# Fitting a nanobody to a DUF721 domain

A surface that combines hydrocarbon with charge poses a chemical problem: burying nonpolar groups is favorable, but stripping water from a charged group is costly unless a partner replaces it. The target here, a DUF721 domain-containing protein from unclassified Candidatus Latescibacteria, presented leucine-rich helical surface beside loops bearing lysine and arginine.

Target sequence: MRESKGHPSSISELLRELISDLGIEKRLAETRVCQIWKEVVGEGLSRETAVVSIKRGRLFVKVRTPSWRNELTFLRSQIISKLNRRVGKKVVREIVFL

Starting nanobody (VHH): QVQLVESGGGLVQPGGSLRLSCAASGFTLSDFVLYWVRQAPGKGPEWLSHMWGDGGNIKYTDSVKGRFTISRDNAKNTLYLQMNSLKPDDTAVYYCVAIDYAGDDEPYWGQGTQVTVSS

This is the structural model for those sequences.
């Protein structure tokens, strides 16, 4: 039996719930991206990088040594495609190497 | 200017079908999560279905699963809801909603279209 407070009473309240649910889904997808990073970029590049965060579709990745930045930049679109395919939704739109 | 306009509502007999359209202007559907919701007279509003703008992650509430189908046409920048096996309980105002997944989460929604299922 669901409690009476669990149901929205107006369209505005429903829309707030949808926004909240989307935010939860987004956080779960961000966690998933962090978990699969090593699989997508491979062992070597994984050791040289660390996923920092995702904000508004931008994945922030710290690069340990600057020399790997060119390699990672060249692979950027492939990495984005693989990450999104593995997650099953378009979470990453851009990668920013720090 | 962002705008969503619903159409396709009307009076239909139980067991009938209707297809709702939601024409979007001022934005590209692919960057949004797209929803159908409804509100029946005297009842709270209900989420029915959503899809991500790229066509993926389609979900339905249990009461419409198997009867309603959400879809989109990118060339027309239009979202659809195909409603089959309609019941009197489906009588409501239907709204489409778009929420920008990549930006701030202010929703866009239309004026609604009335669906009446009655013999």
């Amino acid at each position: 039996m669901r409690e009476s407070k669990g149901h929205p009473s107006s369209i505005s309240e429903l829309l707030r719930e949808l926004i909240s649910d989307l935010g939860i889904e987004k956080r779960l997808a961000e966690t998933r991206v962090c978990q699969i990073w090593k699989e997508v970029v491979g062992e070597g590049l994984s050791r040289e990088t660390a996923v920092v965060s995702i904000k508004r579709g931008r994945l922030f990745v710290k690069v340990r040594t600057p020399s790997w930045r060119n390699e990672l930049t060249f692979l950027r679109s492939q990495i984005i495609s693989k990450l999104n395919r593995r997650v099953g939704k378009k979470v990453v739109r851009e990668i920013v190497f720090l | 200017q962002v705008q969503l306009v619903e159409s396709g509502g009307g009076l239909v007999q139980p067991g009938g079908s209707l297809r709702l359209s939601c024409a979007a202007s001022g934005f590209t559907l692919s960057d949004f999560v797209l929803y159908w919701v409804r509100q029946a007279p005297g009842k709270g509003p209900e989420w029915l279905s959503h899809m991500w703008g790229d066509g993926g992650n389609i979900k339905y509430t249990d009461s419409v699963k198997g009867r309603f189908t959400i879809s989109r046409d990118n060339a027309k920048n239009t979202l659809y809801l195909q409603m089959n096996s309609l019941k009197p309980d489906d009588t409501a105002v239907y709204y489409c909603v778009a929420i920008d997944y990549a930006g701030d989460d202010e929703p866009y929604w239309g004026q609604g279209t009335q669906v009446t299922v009655s013999s």

All structures and outcomes were computed by prediction, and none was measured in an assay. Numbering runs sequentially along each chain, without an antibody numbering scheme. Each variant was made from, and compared with, the working design, meaning the best binder up to that point.

## 1. D54R, G103A and P107A

In the binder, CDR2 residue D54 grazed target K90, while in CDR3, G103 had no steady contact and P107 packed against target L15 and I19. Together, the mutations were predicted to disfavor binding and were dropped. The variant could not be placed confidently, so the cause remained unknown.

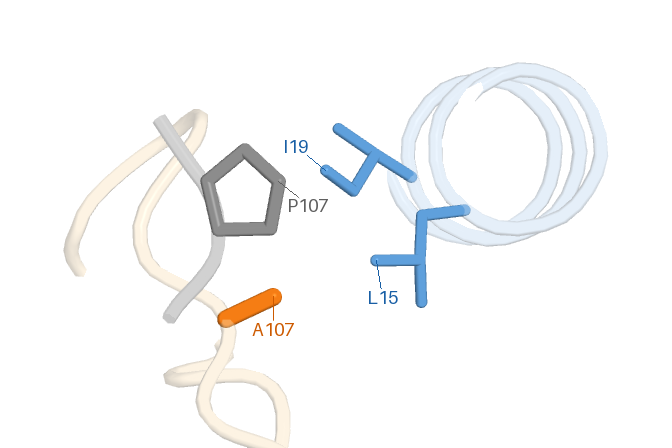
P107A near target L15 and I19, with the old side chain gray, the new one orange and target residues blue. Each close-up shows one of several predicted models, with close polar atoms joined by dashes; the description keeps to bonds found in a majority of the models.

## 2. D31L

D31, in CDR1, formed a salt bridge with target R93. Carrying D31L, the binder was predicted to match the working design, which was retained. Leucine found no steady partner, suggesting that the bridge contributed little in this setting.

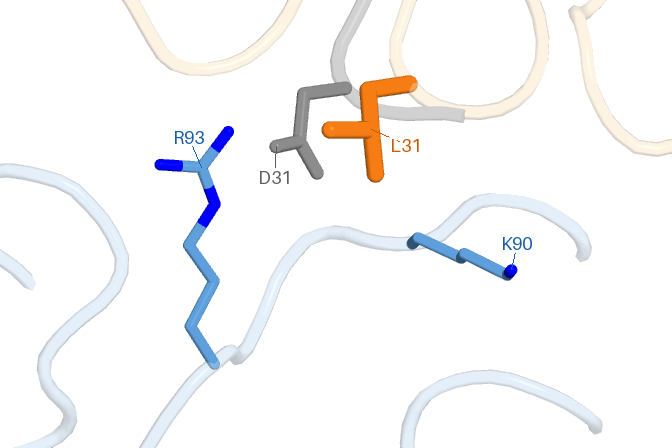
D31L with target K90 and R93.

## 3. V33R, D54N and N57S

V33, in CDR1, packed against target L22, while CDR2 residues D54 and N57 skimmed the target's G88–K90 loop segment. Under these mutations, the modelled interface became neither stronger nor weaker, and none was kept. R33 still met L22 and added a salt bridge to target E25, N54 brushed G88, and S57 made no steady contact. Gains and losses may have cancelled, since binder P107 also left target L15.

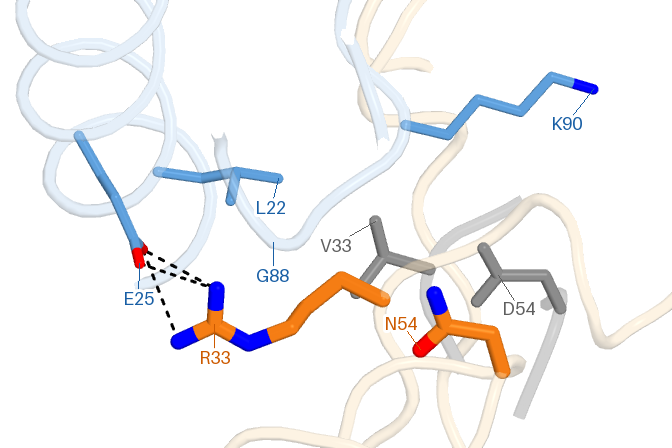
V33R and D54N with target L22, E25, G88 and K90.

## 4. I99W

I99, in CDR3, lay against the target's helical L18, I19 and L22. With I99W in place, predicted binding was weaker, so isoleucine stayed. No reliable pose emerged, although the bulky indole may have been too large for this space.

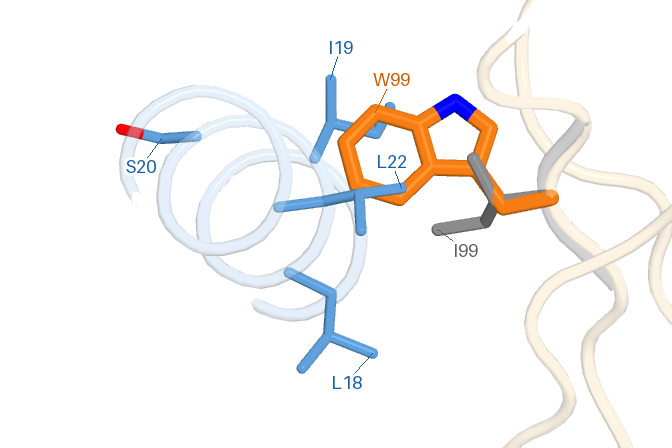
I99W near target L18, I19 and L22, with the variant laid onto the earlier design's pose.

## 5. N57Y

Binder N57 only brushed target G88 and K89. Under N57Y, predicted affinity held steady, and the mutation was set aside. The pose was uncertain, leaving no basis for assigning tyrosine a role.

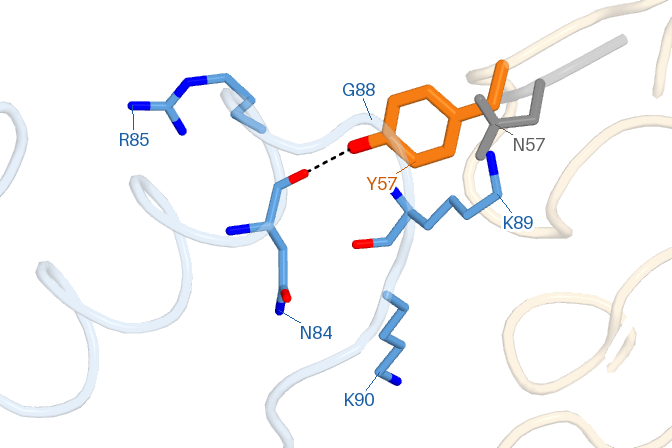
N57Y near target G88, K89 and K90.

## 6. G53Q, D54E and A102I

In CDR2, G53 had no steady contact and D54 grazed target K90; in CDR3, A102 just reached target R56 and R93. The three mutations were predicted to favor binding strongly, and this variant became the working design.

Q53 packed against target K90 and hydrogen-bonded to its backbone, while E54 formed a salt bridge with its side chain. I102 packed against target R56, V91 and R93, and its backbone hydrogen-bonded to K26. Longer side chains plausibly closed gaps to the target's loops, but no single mutation could be credited.

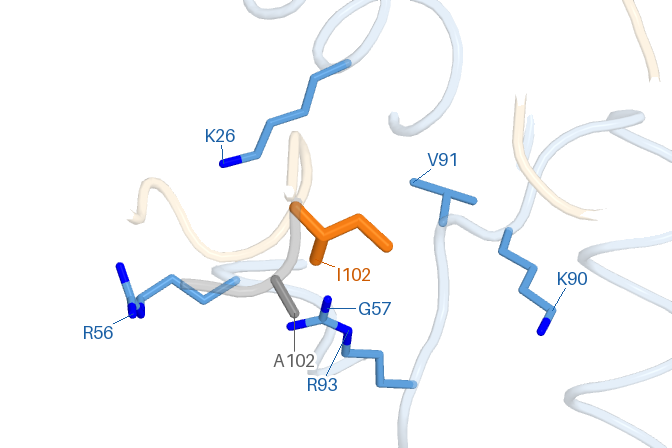
A102I with target K26, R56, V91 and R93.

## 7. Y101F

Y101, in CDR3, packed against target L22 and K26 and hydrogen-bonded to the K90 backbone. Carrying Y101F, the binder formed a stronger predicted interaction, and the mutation was adopted. Phenylalanine lost that hydrogen bond but contacted target L22, E25, K26, A29, K89 and V91. Removing the hydroxyl probably let the ring settle among nonpolar groups, including the hydrocarbon stems of charged residues.

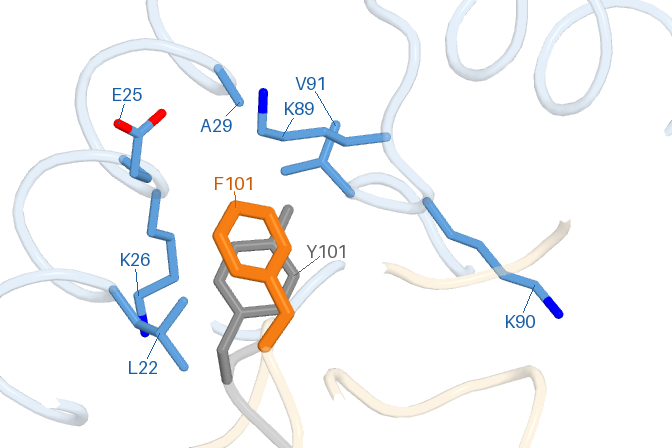
Y101F with target L22, E25, K26, A29, K89 and V91.

## 8. D31A, D100E and D104F

All three binder aspartates now formed salt bridges: D31 with target K90, and CDR3 residues D100 with R93 and D104 with K26 and R56. Under these mutations, the modelled interface became much weaker, and the aspartates were kept.

A31 lost contact, E100 barely reached R93, and F104 lay against target L22, G23 and K26. The new packing apparently could not replace the lost charge pairs, whose separate contributions were unresolved. Even E100, which kept its charge, lost its bridge.

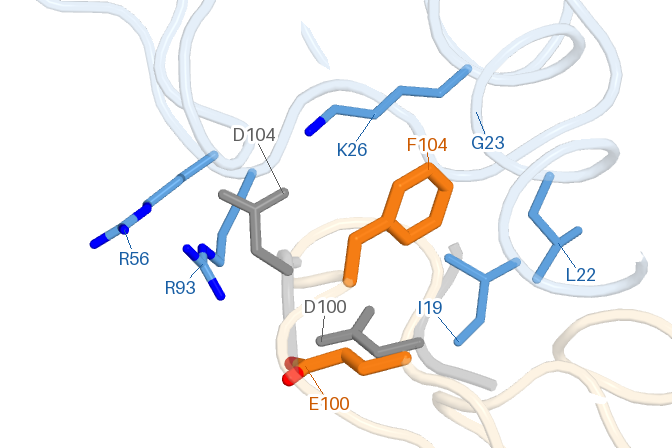
D104F and D100E with target L22, G23, K26, R56 and R93.

## 9. Y35M, Q53A and E54Q

Y35, in CDR1, covered target L18 and L22, while binder Q53 and E54 held target K90 by a hydrogen bond and a salt bridge. With the three mutations in place, predicted binding was far weaker, and they were rejected. M35 touched only L18. A53 and Q54 still packed against K90, but both polar links were gone. Any of these losses could have contributed.

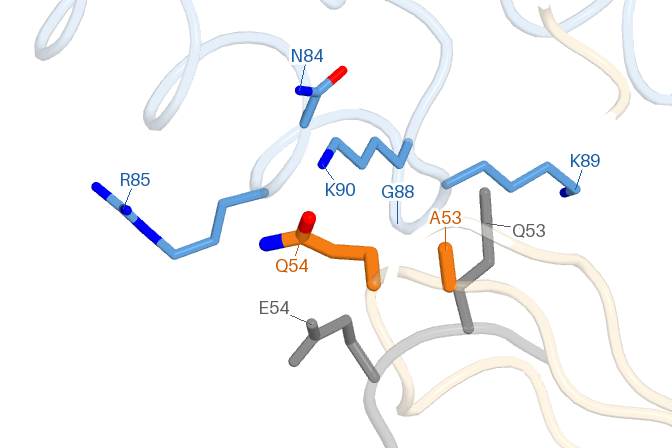
E54Q and Q53A near target K89 and K90.

## 10. I99W

In the current working design, binder I99 packed against target L22 alone. Under I99W, predicted affinity fell sharply, and isoleucine again stayed. As before, no dependable pose was found, so crowding against the helix remained only a plausible explanation.

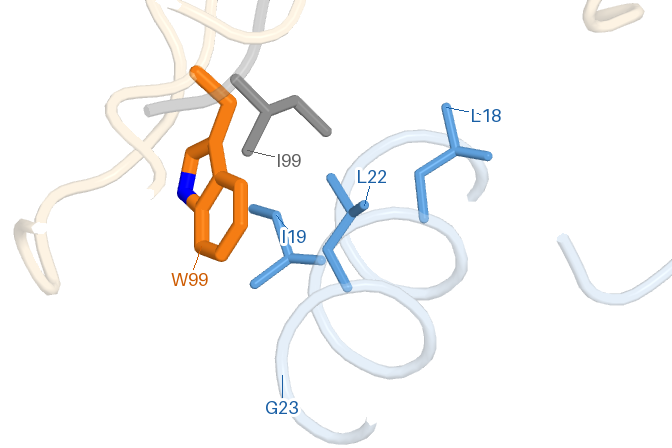
I99W near target L18, I19, L22 and G23.

## 11. D105L

D105, in CDR3, had no steady target contact. D105L was predicted to favor binding and joined the working design. Leucine packed against target I19, L22 and K26, probably covering hydrocarbon that a carboxylate suited poorly. Nearby, the backbones of binder F101 and G103 gained hydrogen bonds to K26, and I102 gained one to the target G57 backbone while giving up its packing on R56 and V91.

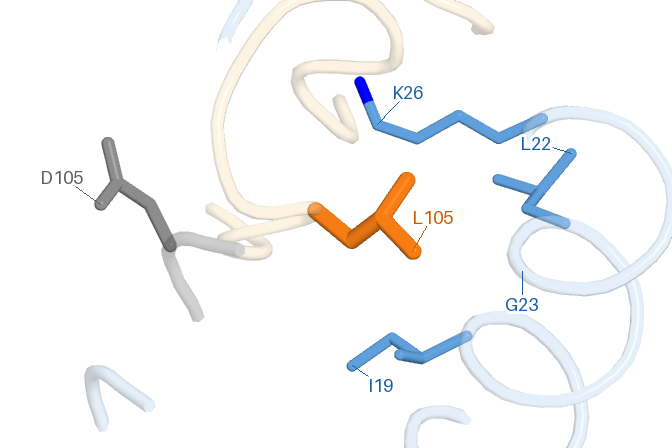
D105L with target I19, L22 and K26, with the old binder laid onto the new pose.

## 12. L105E

Binder L105 rested on target I19, L22 and K26. Carrying L105E, the binder formed a far weaker predicted interaction, so leucine remained. Glutamate, like the earlier aspartate, made no steady contact, and the binder's I102 and D104 lost their respective bonds to target G57 and R56. Despite the nearby lysine, this position appeared to prefer hydrocarbon to negative charge.

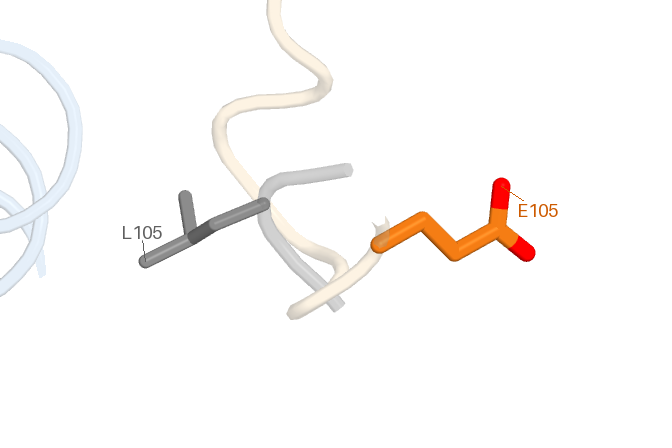
L105E, with the old binder laid onto the new pose and no target residue close enough to draw.

## 13. G56I

G56, in CDR2, made no steady contact with the target. Under G56I, the modelled interface was neither stronger nor weaker, and glycine was retained. Isoleucine only grazed target G88, presumably burying too little surface to matter.

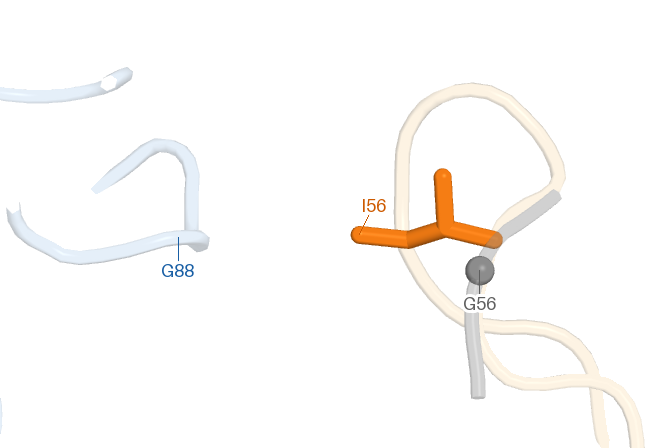
G56I beside target G88.

## 14. N57T

Binder N57 by now had no steady target partner. With N57T in place, predicted binding was about the same, and the working design stood. Threonine found no partner either, consistent with a peripheral position.

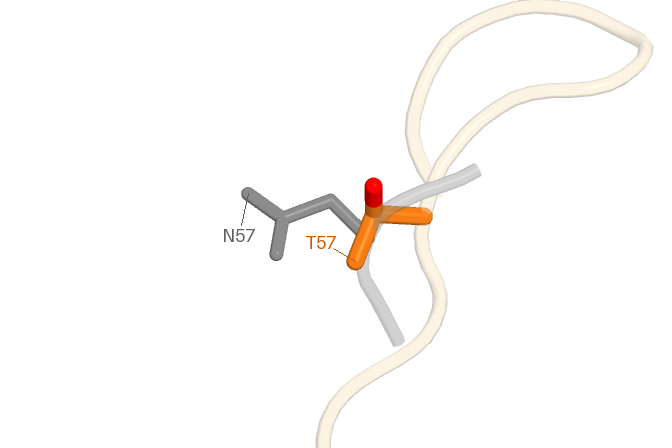
N57T, with no target residue close enough to draw.

## 15. I102D

Binder I102 packed against target K90 and R93, and its backbone hydrogen-bonded to K26 and G57. Under I102D, predicted affinity dropped steeply, and the mutation was discarded. Aspartate touched target V91 and formed a salt bridge with R93, but both backbone bonds disappeared. The charge pair probably could not repay the lost bonds and the cost of dehydrating a carboxylate.

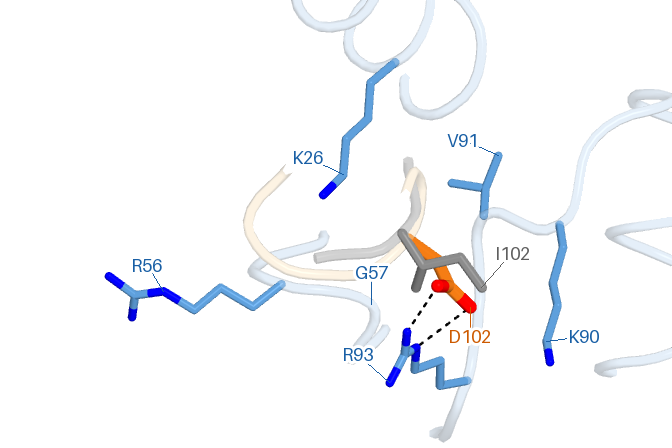
I102D with target K26, G57, K90, V91 and R93.

## 16. Y108H

Y108, in CDR3, lacked steady target contacts. Y108H was predicted to have a neutral influence on binding and was not carried forward. Histidine also stayed clear of the target, which likely explained the indifference.

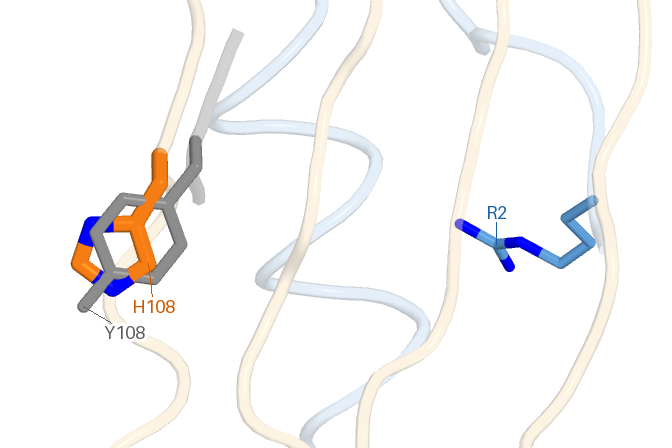
Y108H with target R2.

## 17. F101L

Binder F101 packed against target L22, E25, K26 and K89. Carrying F101L, the binder formed a weaker predicted interaction, so phenylalanine was kept. Leucine retained most of these partners and reached V91 but lost E25, while binder I102 lost its bond to target G57 and L105 left K26. A flat ring seemed to fill this space and support its neighbors better than a smaller, branched chain.

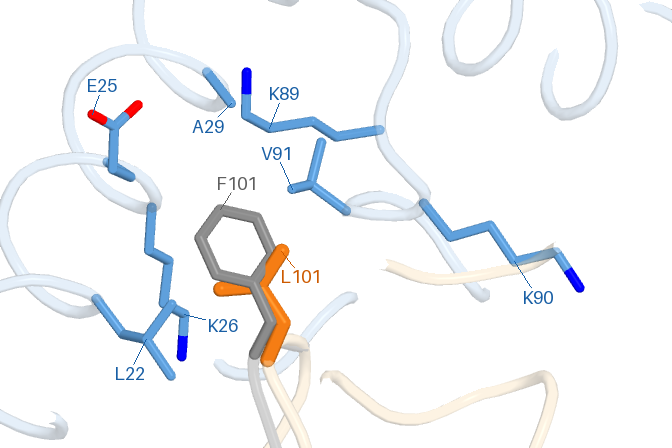
F101L with target L22, E25, K26, K89 and V91.

## What the predictions favor

The best design was variant 11, carrying G53Q, D54E, Y101F, A102I and D105L. Its interface was modelled with confidence, and its predicted binding was far stronger than that of the starting nanobody.

Final sequence: QVQLVESGGGLVQPGGSLRLSCAASGFTLSDFVLYWVRQAPGKGPEWLSHMWQEGGNIKYTDSVKGRFTISRDNAKNTLYLQMNSLKPDDTAVYYCVAIDFIGDLEPYWGQGTQVTVSS

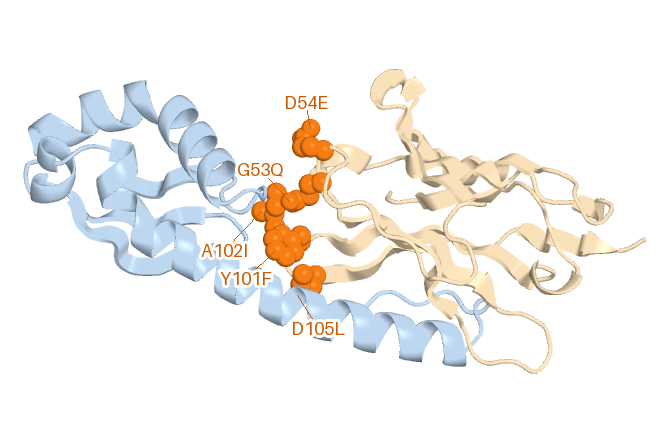
The final complex, with the target pale blue, the binder pale orange and side chains that differ from the start shown as orange spheres.

The predictions favored nonpolar cover for the target's helical surface. Binder V37, P45, Y95, V97 and W109, none of them varied, covered the patch around target I11, L14 and L15, while V33, Y35, W52 and I99 gathered around L22. In CDR3, the preferred side chains were phenylalanine at 101, isoleucine at 102 and leucine at 105.

The target's basic loops were best met by well-placed polar groups: binder D31, Q53 and E54 at target K90, D100 at R93 and D104 at R56. These were mostly tested in combination, so their individual importance remained uncertain. Binder positions 56, 57 and 108 offered no predicted gain with the residues tried.

The changes to avoid were tryptophan at 99, tyrosine or leucine in place of F101, loss of several polar links at once, and acidic residues at 102 or 105, where the predictions favored packing against the stems of lysine and arginine over adding an opposite charge.